# Mutating a minibinder against huntingtin

The target is huntingtin.

Target sequence: KKEGPANKKERISYCQTIAETIISSNSFRNSSDFPKFLGIAVETFLLCCDDTEADVRMVADECLNKVIKALMDTHVARLQLELYKEIKKNGA

Starting binder: SDSEVVEWLAAIFDYYLERAREFVEEGPSEEEKREALETVERRMRKVERVFERNVRENFRPFGEEAVERLLEEIREAAERKLEEARRILSQ

All structures and outcomes here are computed, and none comes from a binding experiment.

## V5S+R43Y+V47Y

Predicted affinity falls sharply with V5S+R43Y+V47Y. The binder's V5 loses its hydrophobic contact with target M72. Y43 trades a salt bridge to target D50 for a hydrogen bond and lets go of target L47, while Y47 reaches target V42, L64 and I68. Those new contacts apparently cannot cover the losses.

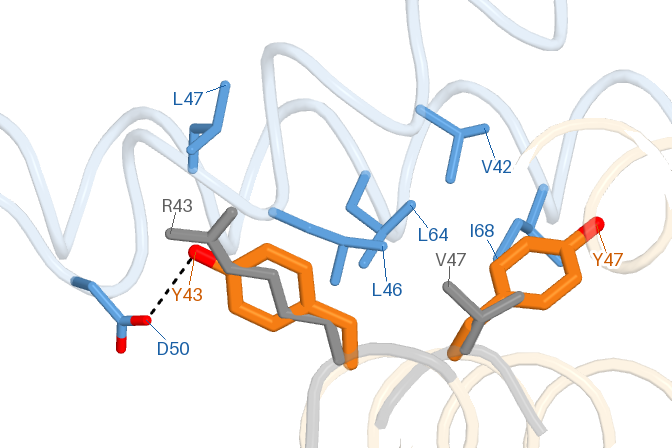
R43Y and V47Y near target V42, L46, L47, D50, L64 and I68, with old side chains gray, new ones orange and target residues blue. Dashes in these pictures mark polar contacts in a single prediction; some don't hold up in repeat predictions, and the text doesn't count them.

## R43W+V50N+F51E

R43W+V50N+F51E brings a large fall in predicted affinity, and the binder cannot be placed reliably. In the parent, V50 and F51 cover a hydrophobic stretch formed by target L64, I68 and M72. Burying an amide and a carboxylate there is probably costly, and W43 also gives up the salt bridge to target D50.

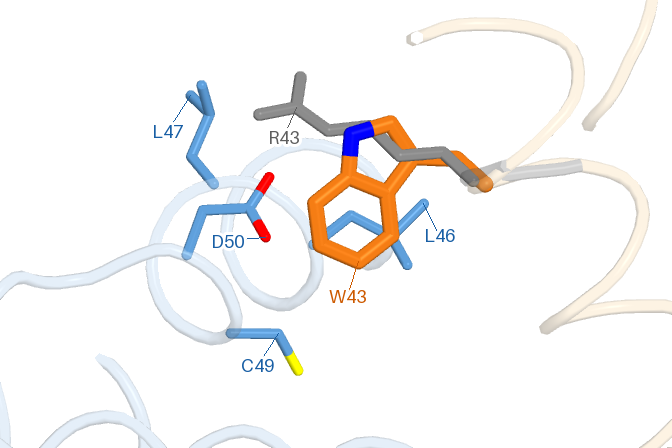
R43W laid onto the parent's pose, near target L46, L47, C49 and D50.

## N54F+N58E

Predicted affinity rises with N54F+N58E, and this variant becomes the parent. On the binder's second helix, F54 keeps the asparagine's contacts with target I68, K69 and M72 and also rests against N65. An aromatic ring plausibly suits this largely greasy surface better than an amide. E58 stays against target M72 and adds a salt bridge to K69, despite the like charge of nearby D73. Either mutation, or both, could be responsible.

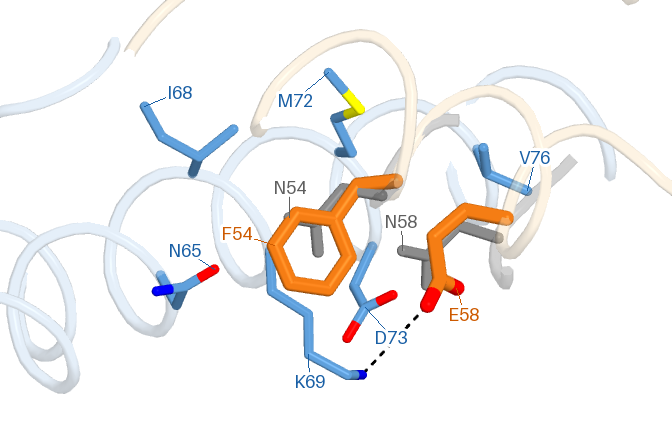
N54F and N58E with target N65, I68, K69, M72, D73 and V76.

## Y15F+R53F

Y15F+R53F leaves predicted affinity about level, so the parent stays. On the binder's first helix, F15 lies across target G39, I40 and E43 just as the tyrosine does. F53 loses the hydrogen bond to target N65 and finds no lasting replacement. Neither that bond nor the tyrosine hydroxyl looks essential.

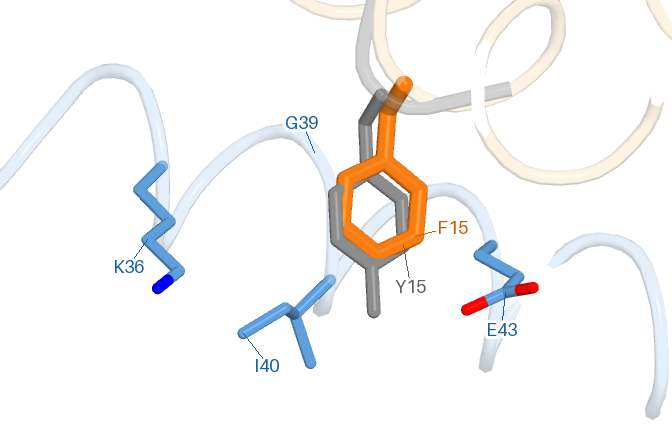
Y15F beside target K36, G39, I40 and E43.

## R53M+F54V+P61K

With R53M+F54V+P61K, predicted affinity falls. V54 still meets target I68, K69 and M72 but no longer reaches N65, which M53 only grazes. K61 gains contact with target V76 and Q80. Since losing R53 is tolerated in the previous variant, the smaller side chain at binder position 54 is a reasonable suspect.

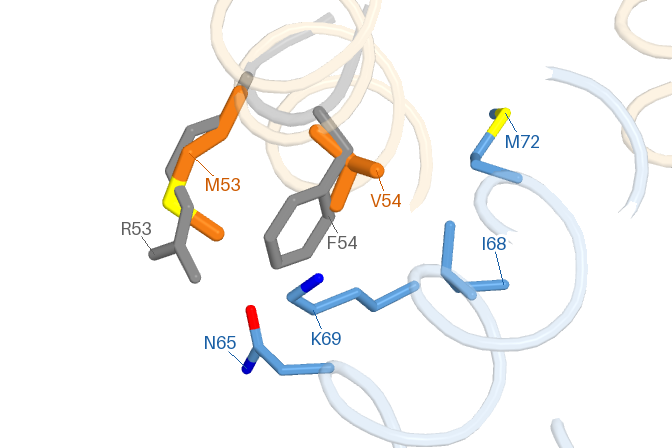
F54V and R53M near target N65, I68, K69 and M72.

## Y15F+K46F

Predicted affinity falls steeply for Y15F+K46F, with no dependable binding pose. Y15F is tolerated alongside R53F, which points toward K46F. The parent's lysine runs along target L46, C49 and L64 and ends in a salt bridge with D61. A rigid ring may fit poorly where that flexible chain lies.

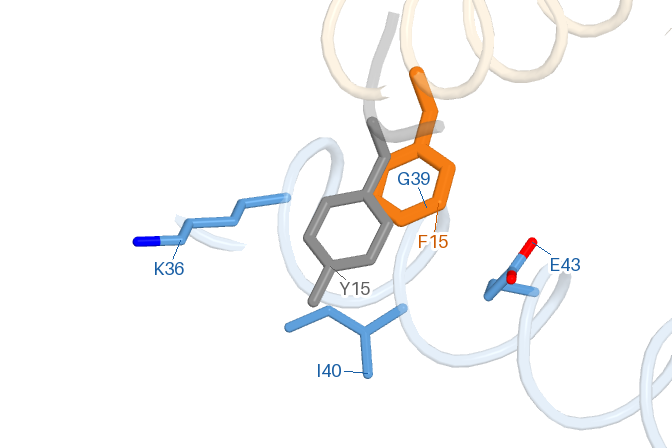
Y15F with target K36, G39, I40 and E43.

## Y15E+V47N+F51Y

Y15E+V47N+F51Y makes predicted affinity fall a long way, and the model settles on no clear pose. E15 would replace a ring with a negative charge beside target E43. N47 and Y51 would bring polar groups to hydrophobic contacts, with target L46 and with I68 and M72 respectively. Any of these could hurt.

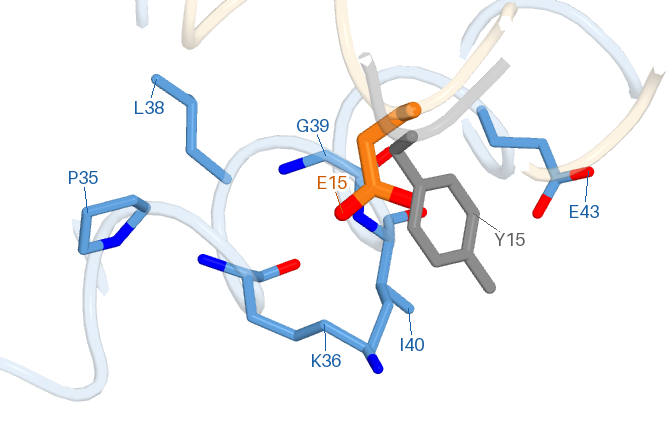
Y15E laid onto the parent's pose, near target P35, K36, L38, G39, I40 and E43.

## A11S+F51W

For A11S+F51W, predicted affinity falls. The binder's A11 sits against target P35, which the more polar serine only brushes. W51 keeps target I68 and M72 and adds L71. The loss may come from the weaker proline contact or from an indole too bulky for this spot.

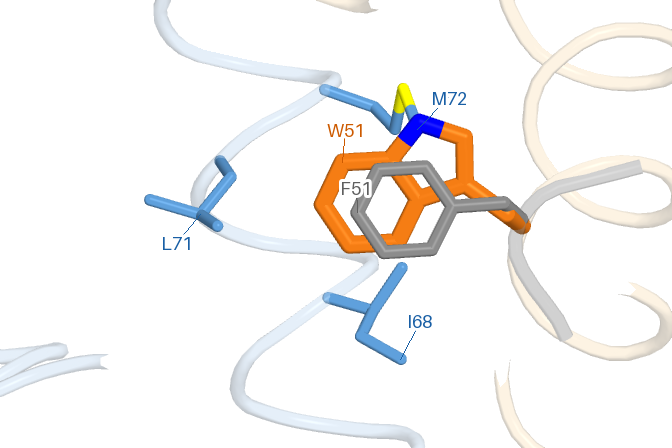
F51W against target I68, L71 and M72.

## A11I+E58N

A large fall in predicted affinity follows A11I+E58N. I11 keeps the contact with target P35, but N58 holds neither the salt bridge to K69 nor the contact with M72. Nearby, binder V55 slips off target M72 and F54 off N65. This suggests that E58 contributes to the earlier gain, although A11I clouds the comparison.

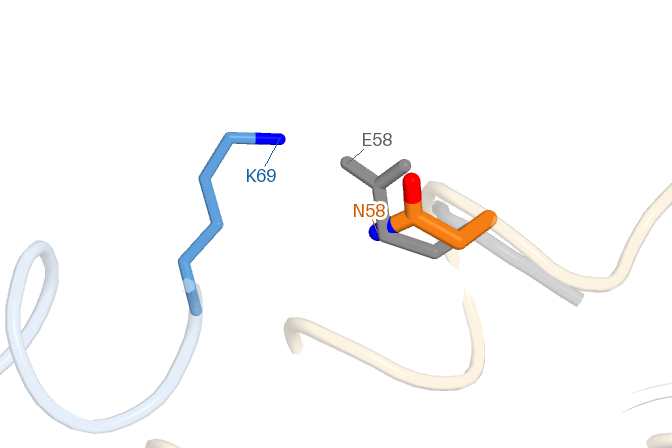
E58N near target K69, with the parent laid onto the variant's pose.

## R42K+V47Y+P61A

Predicted affinity falls heavily with R42K+V47Y+P61A. K42 fails to maintain the arginine's salt bridge to target D50, and A61, like the proline, hardly meets target Q80. Y47 adds target L64, but the binder's W8 and I12 lose target L38, and A11 loses P35. The tyrosine may be wedging the first helix away, as the A11 contact also disappears in the earlier V47Y variant.

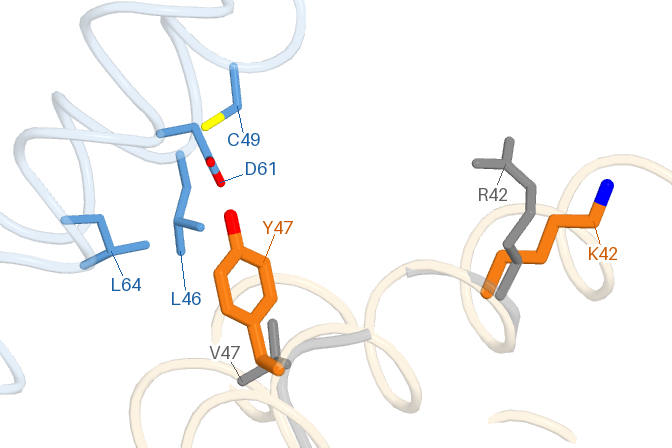
V47Y and R42K near target L46, C49, D61 and L64, with the parent laid onto the variant's pose.

## S1E+E58D

S1E+E58D causes predicted affinity to fall sharply. At the binder's N-terminus, E1 loses the backbone hydrogen bond to target H75. D58 keeps the glutamate's relationships with target K69, M72 and D73. The shorter side chain might make a more strained salt bridge, but the contacts do not explain so large a loss.

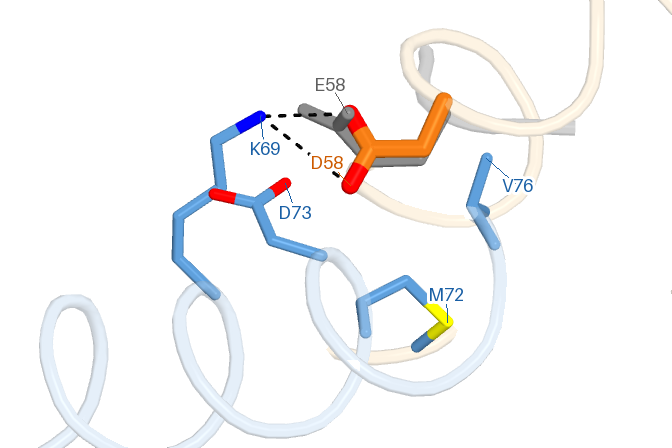
E58D with target K69, M72, D73 and V76.

## R43W+R53D+E58W

With R43W+R53D+E58W, predicted affinity falls far below the parent's, and the binder's placement is uncertain. The tryptophans remove the salt bridges to target D50 and K69, while D53 replaces the arginine that hydrogen-bonds to target N65. Added bulk and lost charge pairing are both plausible causes.

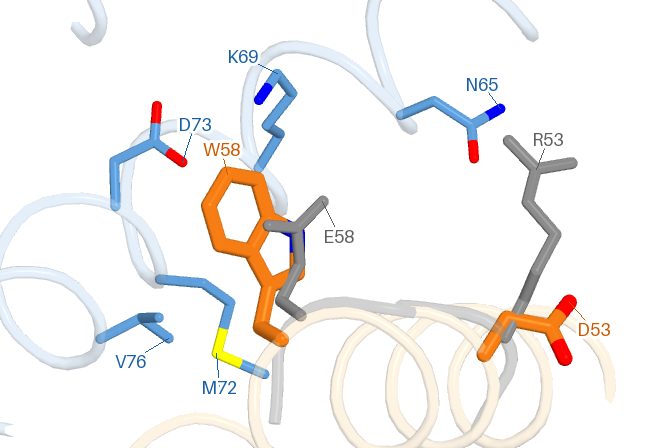
E58W and R53D near target N65, K69, M72, D73 and V76.

## V50P+F51W+R53L

Predicted affinity falls markedly for V50P+F51W+R53L. P50 keeps target I68 but loses N65, L53 also leaves N65, and W51 again reaches L71. Proline lacks the backbone NH that a helix needs, so it probably distorts the binder's second helix in the middle of the interface.

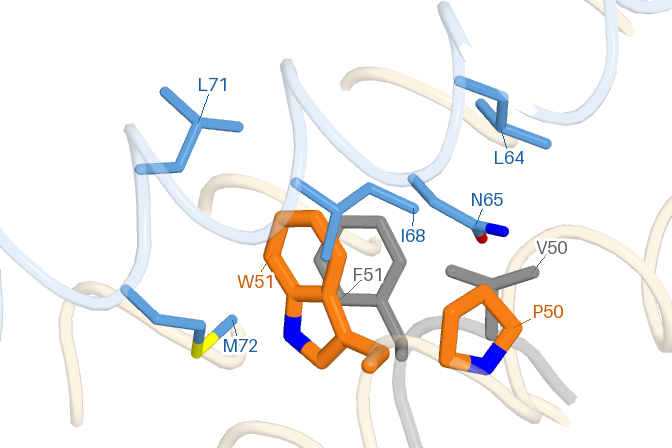
F51W and V50P near target L64, N65, I68, L71 and M72.

## V5M+R43N+K46H

V5M+R43N+K46H gives a steep fall in predicted affinity, and the binder shifts on the target. M5 adds target L79 to its contact with M72. However, N43 loses target L47 and D50, and H46 loses L64 and D61. The shorter side chains probably leave this end of the interface poorly anchored.

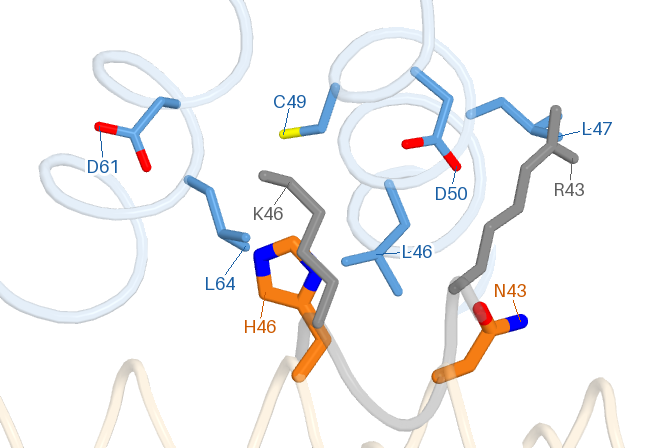
K46H and R43N near target L46, L47, C49, D50, D61 and L64.

## W8M+V50Y+F51V

Predicted affinity falls substantially with W8M+V50Y+F51V. M8 gives up target L38 and H75, touching L71 and M72, while V51 loses M72 and only skims I68. Y50 gains a hydrogen bond to target D61 and more packing, but this apparently cannot compensate for removing the binder's central aromatic rings.

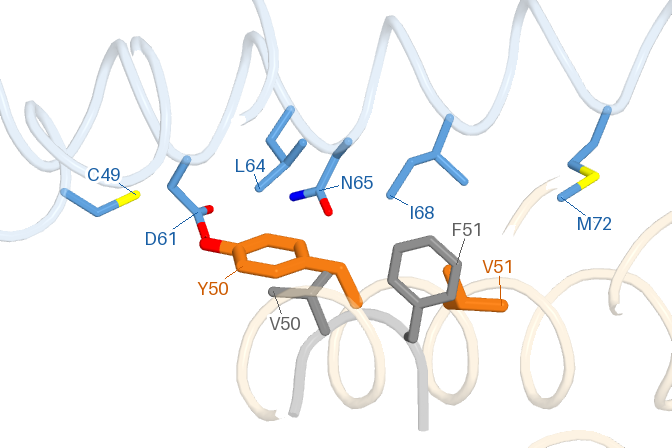
V50Y and F51V near target C49, D61, L64, N65, I68 and M72.

## V47M+E58G+P61I

For V47M+E58G+P61I, predicted affinity falls. M47 extends from target L46 to V42, L64 and I68, and I61 settles against Q80. G58, though, drops the salt bridge to target K69 and the contact with M72, and binder F51 loses M72 too. Glycine also favors helices poorly, so it may outweigh the new packing.

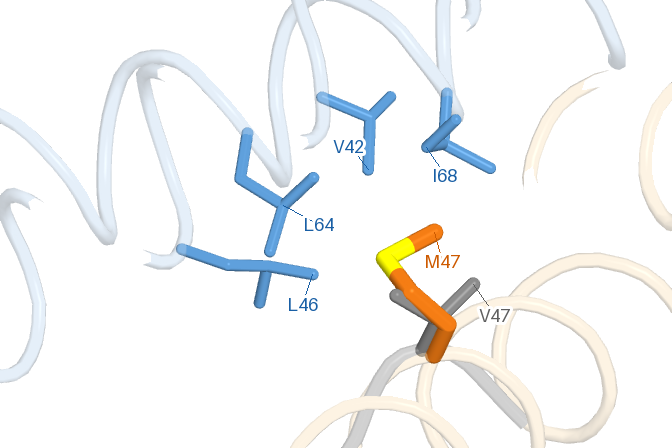
V47M among target V42, L46, L64 and I68.

## D2G+E4T+R43H

Predicted affinity rises with D2G+E4T+R43H, making this the new parent. G2 lightly touches target H75, where the aspartate has no lasting contact. T4 stays against H75 but gives up the hydrogen bond to it and the salt bridge to target R78. H43 swaps the salt bridge to target D50 for a hydrogen bond while keeping both L46 and L47, unlike tyrosine or asparagine there. That compact fit may help, but the contacts do not clearly account for the gain, and no mutation is tested alone.

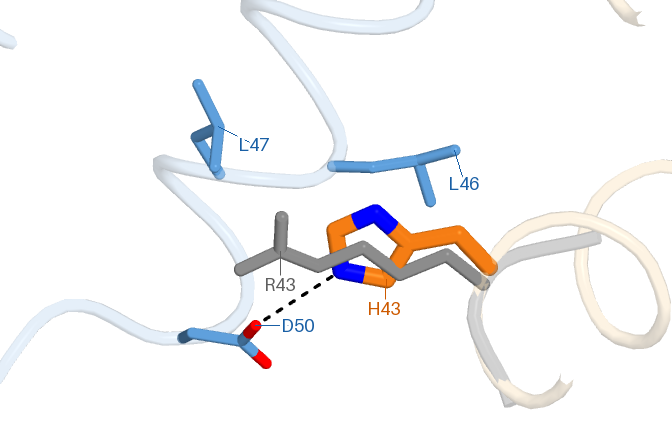
R43H with target L46, L47 and D50.

## S1L+V55L

S1L+V55L makes predicted affinity fall. L1 keeps the backbone hydrogen bond to target H75, and L55 lies against target M72 as the valine does. The larger side chains gain no new partners, and the contacts leave the decline unexplained.

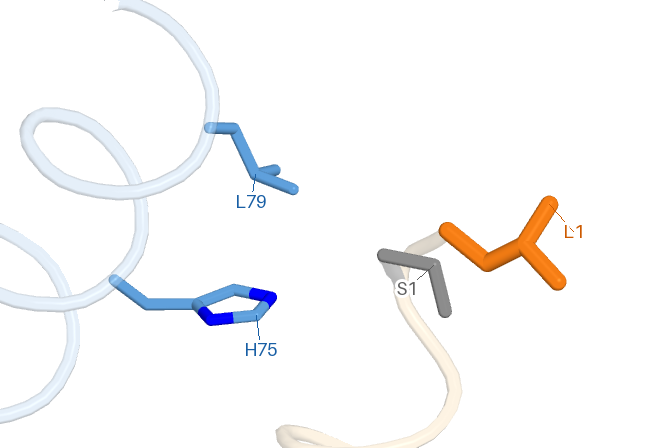
S1L near target H75 and L79.

## R19E+K46E

Predicted affinity is essentially unchanged by R19E+K46E, and the parent is kept. The binder's salt bridges to target E43 and D61 both become like-charge pairings, though E46 still rests against target L46. New backbone hydrogen bonds, from binder S3 to target R78 and binder V5 to target H75, may offset the cost. Alternatively, these salt bridges may contribute little.

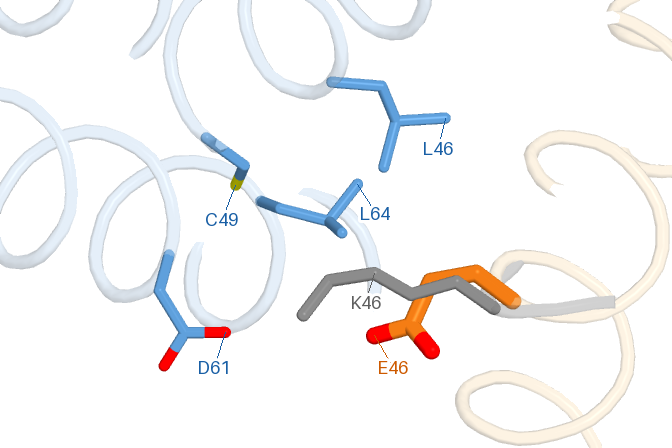
K46E near target L46, C49, D61 and L64.

## The best design

The best design carries D2G+E4T+R43H+N54F+N58E. Its predicted affinity is far above the starting binder's, and its interface is modelled with confidence.

Best sequence: SGSTVVEWLAAIFDYYLERAREFVEEGPSEEEKREALETVERHMRKVERVFERFVREEFRPFGEEAVERLLEEIREAAERKLEEARRILSQ

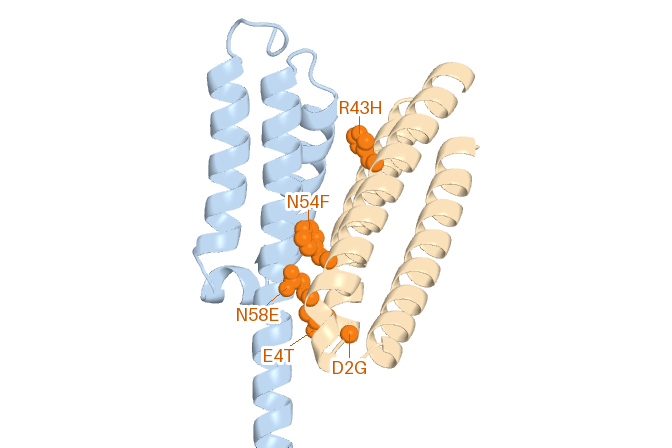
The whole complex, with the target pale blue, the binder pale orange and side chains that differ from the start as orange spheres.

## What the predictions favor on this target

The predictions favor a hydrophobic face spread over two binder helices, although the mutations come in groups and individual roles remain inferences. On the first helix, W8 covers target L38, L71 and H75, A11 meets P35, and I12 meets L38 and V42. An aromatic ring at binder position 15, tyrosine or phenylalanine, lies over target G39 and I40. On the second helix, binder V50, F51, F54 and V55 cover target I68 and M72, with phenylalanine preferred at 51 and 54. Binder F59 and F62 extend that face to target V76.

Around this core, the favored design pairs binder E58 with target K69, and every variant replacing that glutamate loses predicted affinity. Near target D50 it has R42 and a histidine at 43 that also touches target L46 and L47. Binder positions 19 and 53 look more forgiving. Position 46 tolerates lysine or glutamate, while variants with a ring there fare badly.

The predictions argue against polar groups in the core, shrinking its aromatics, proline or glycine along the second helix's contact face, and tyrosine at binder position 47. Extra contacts from a bigger side chain are no guarantee of higher predicted affinity, especially when existing ones are lost.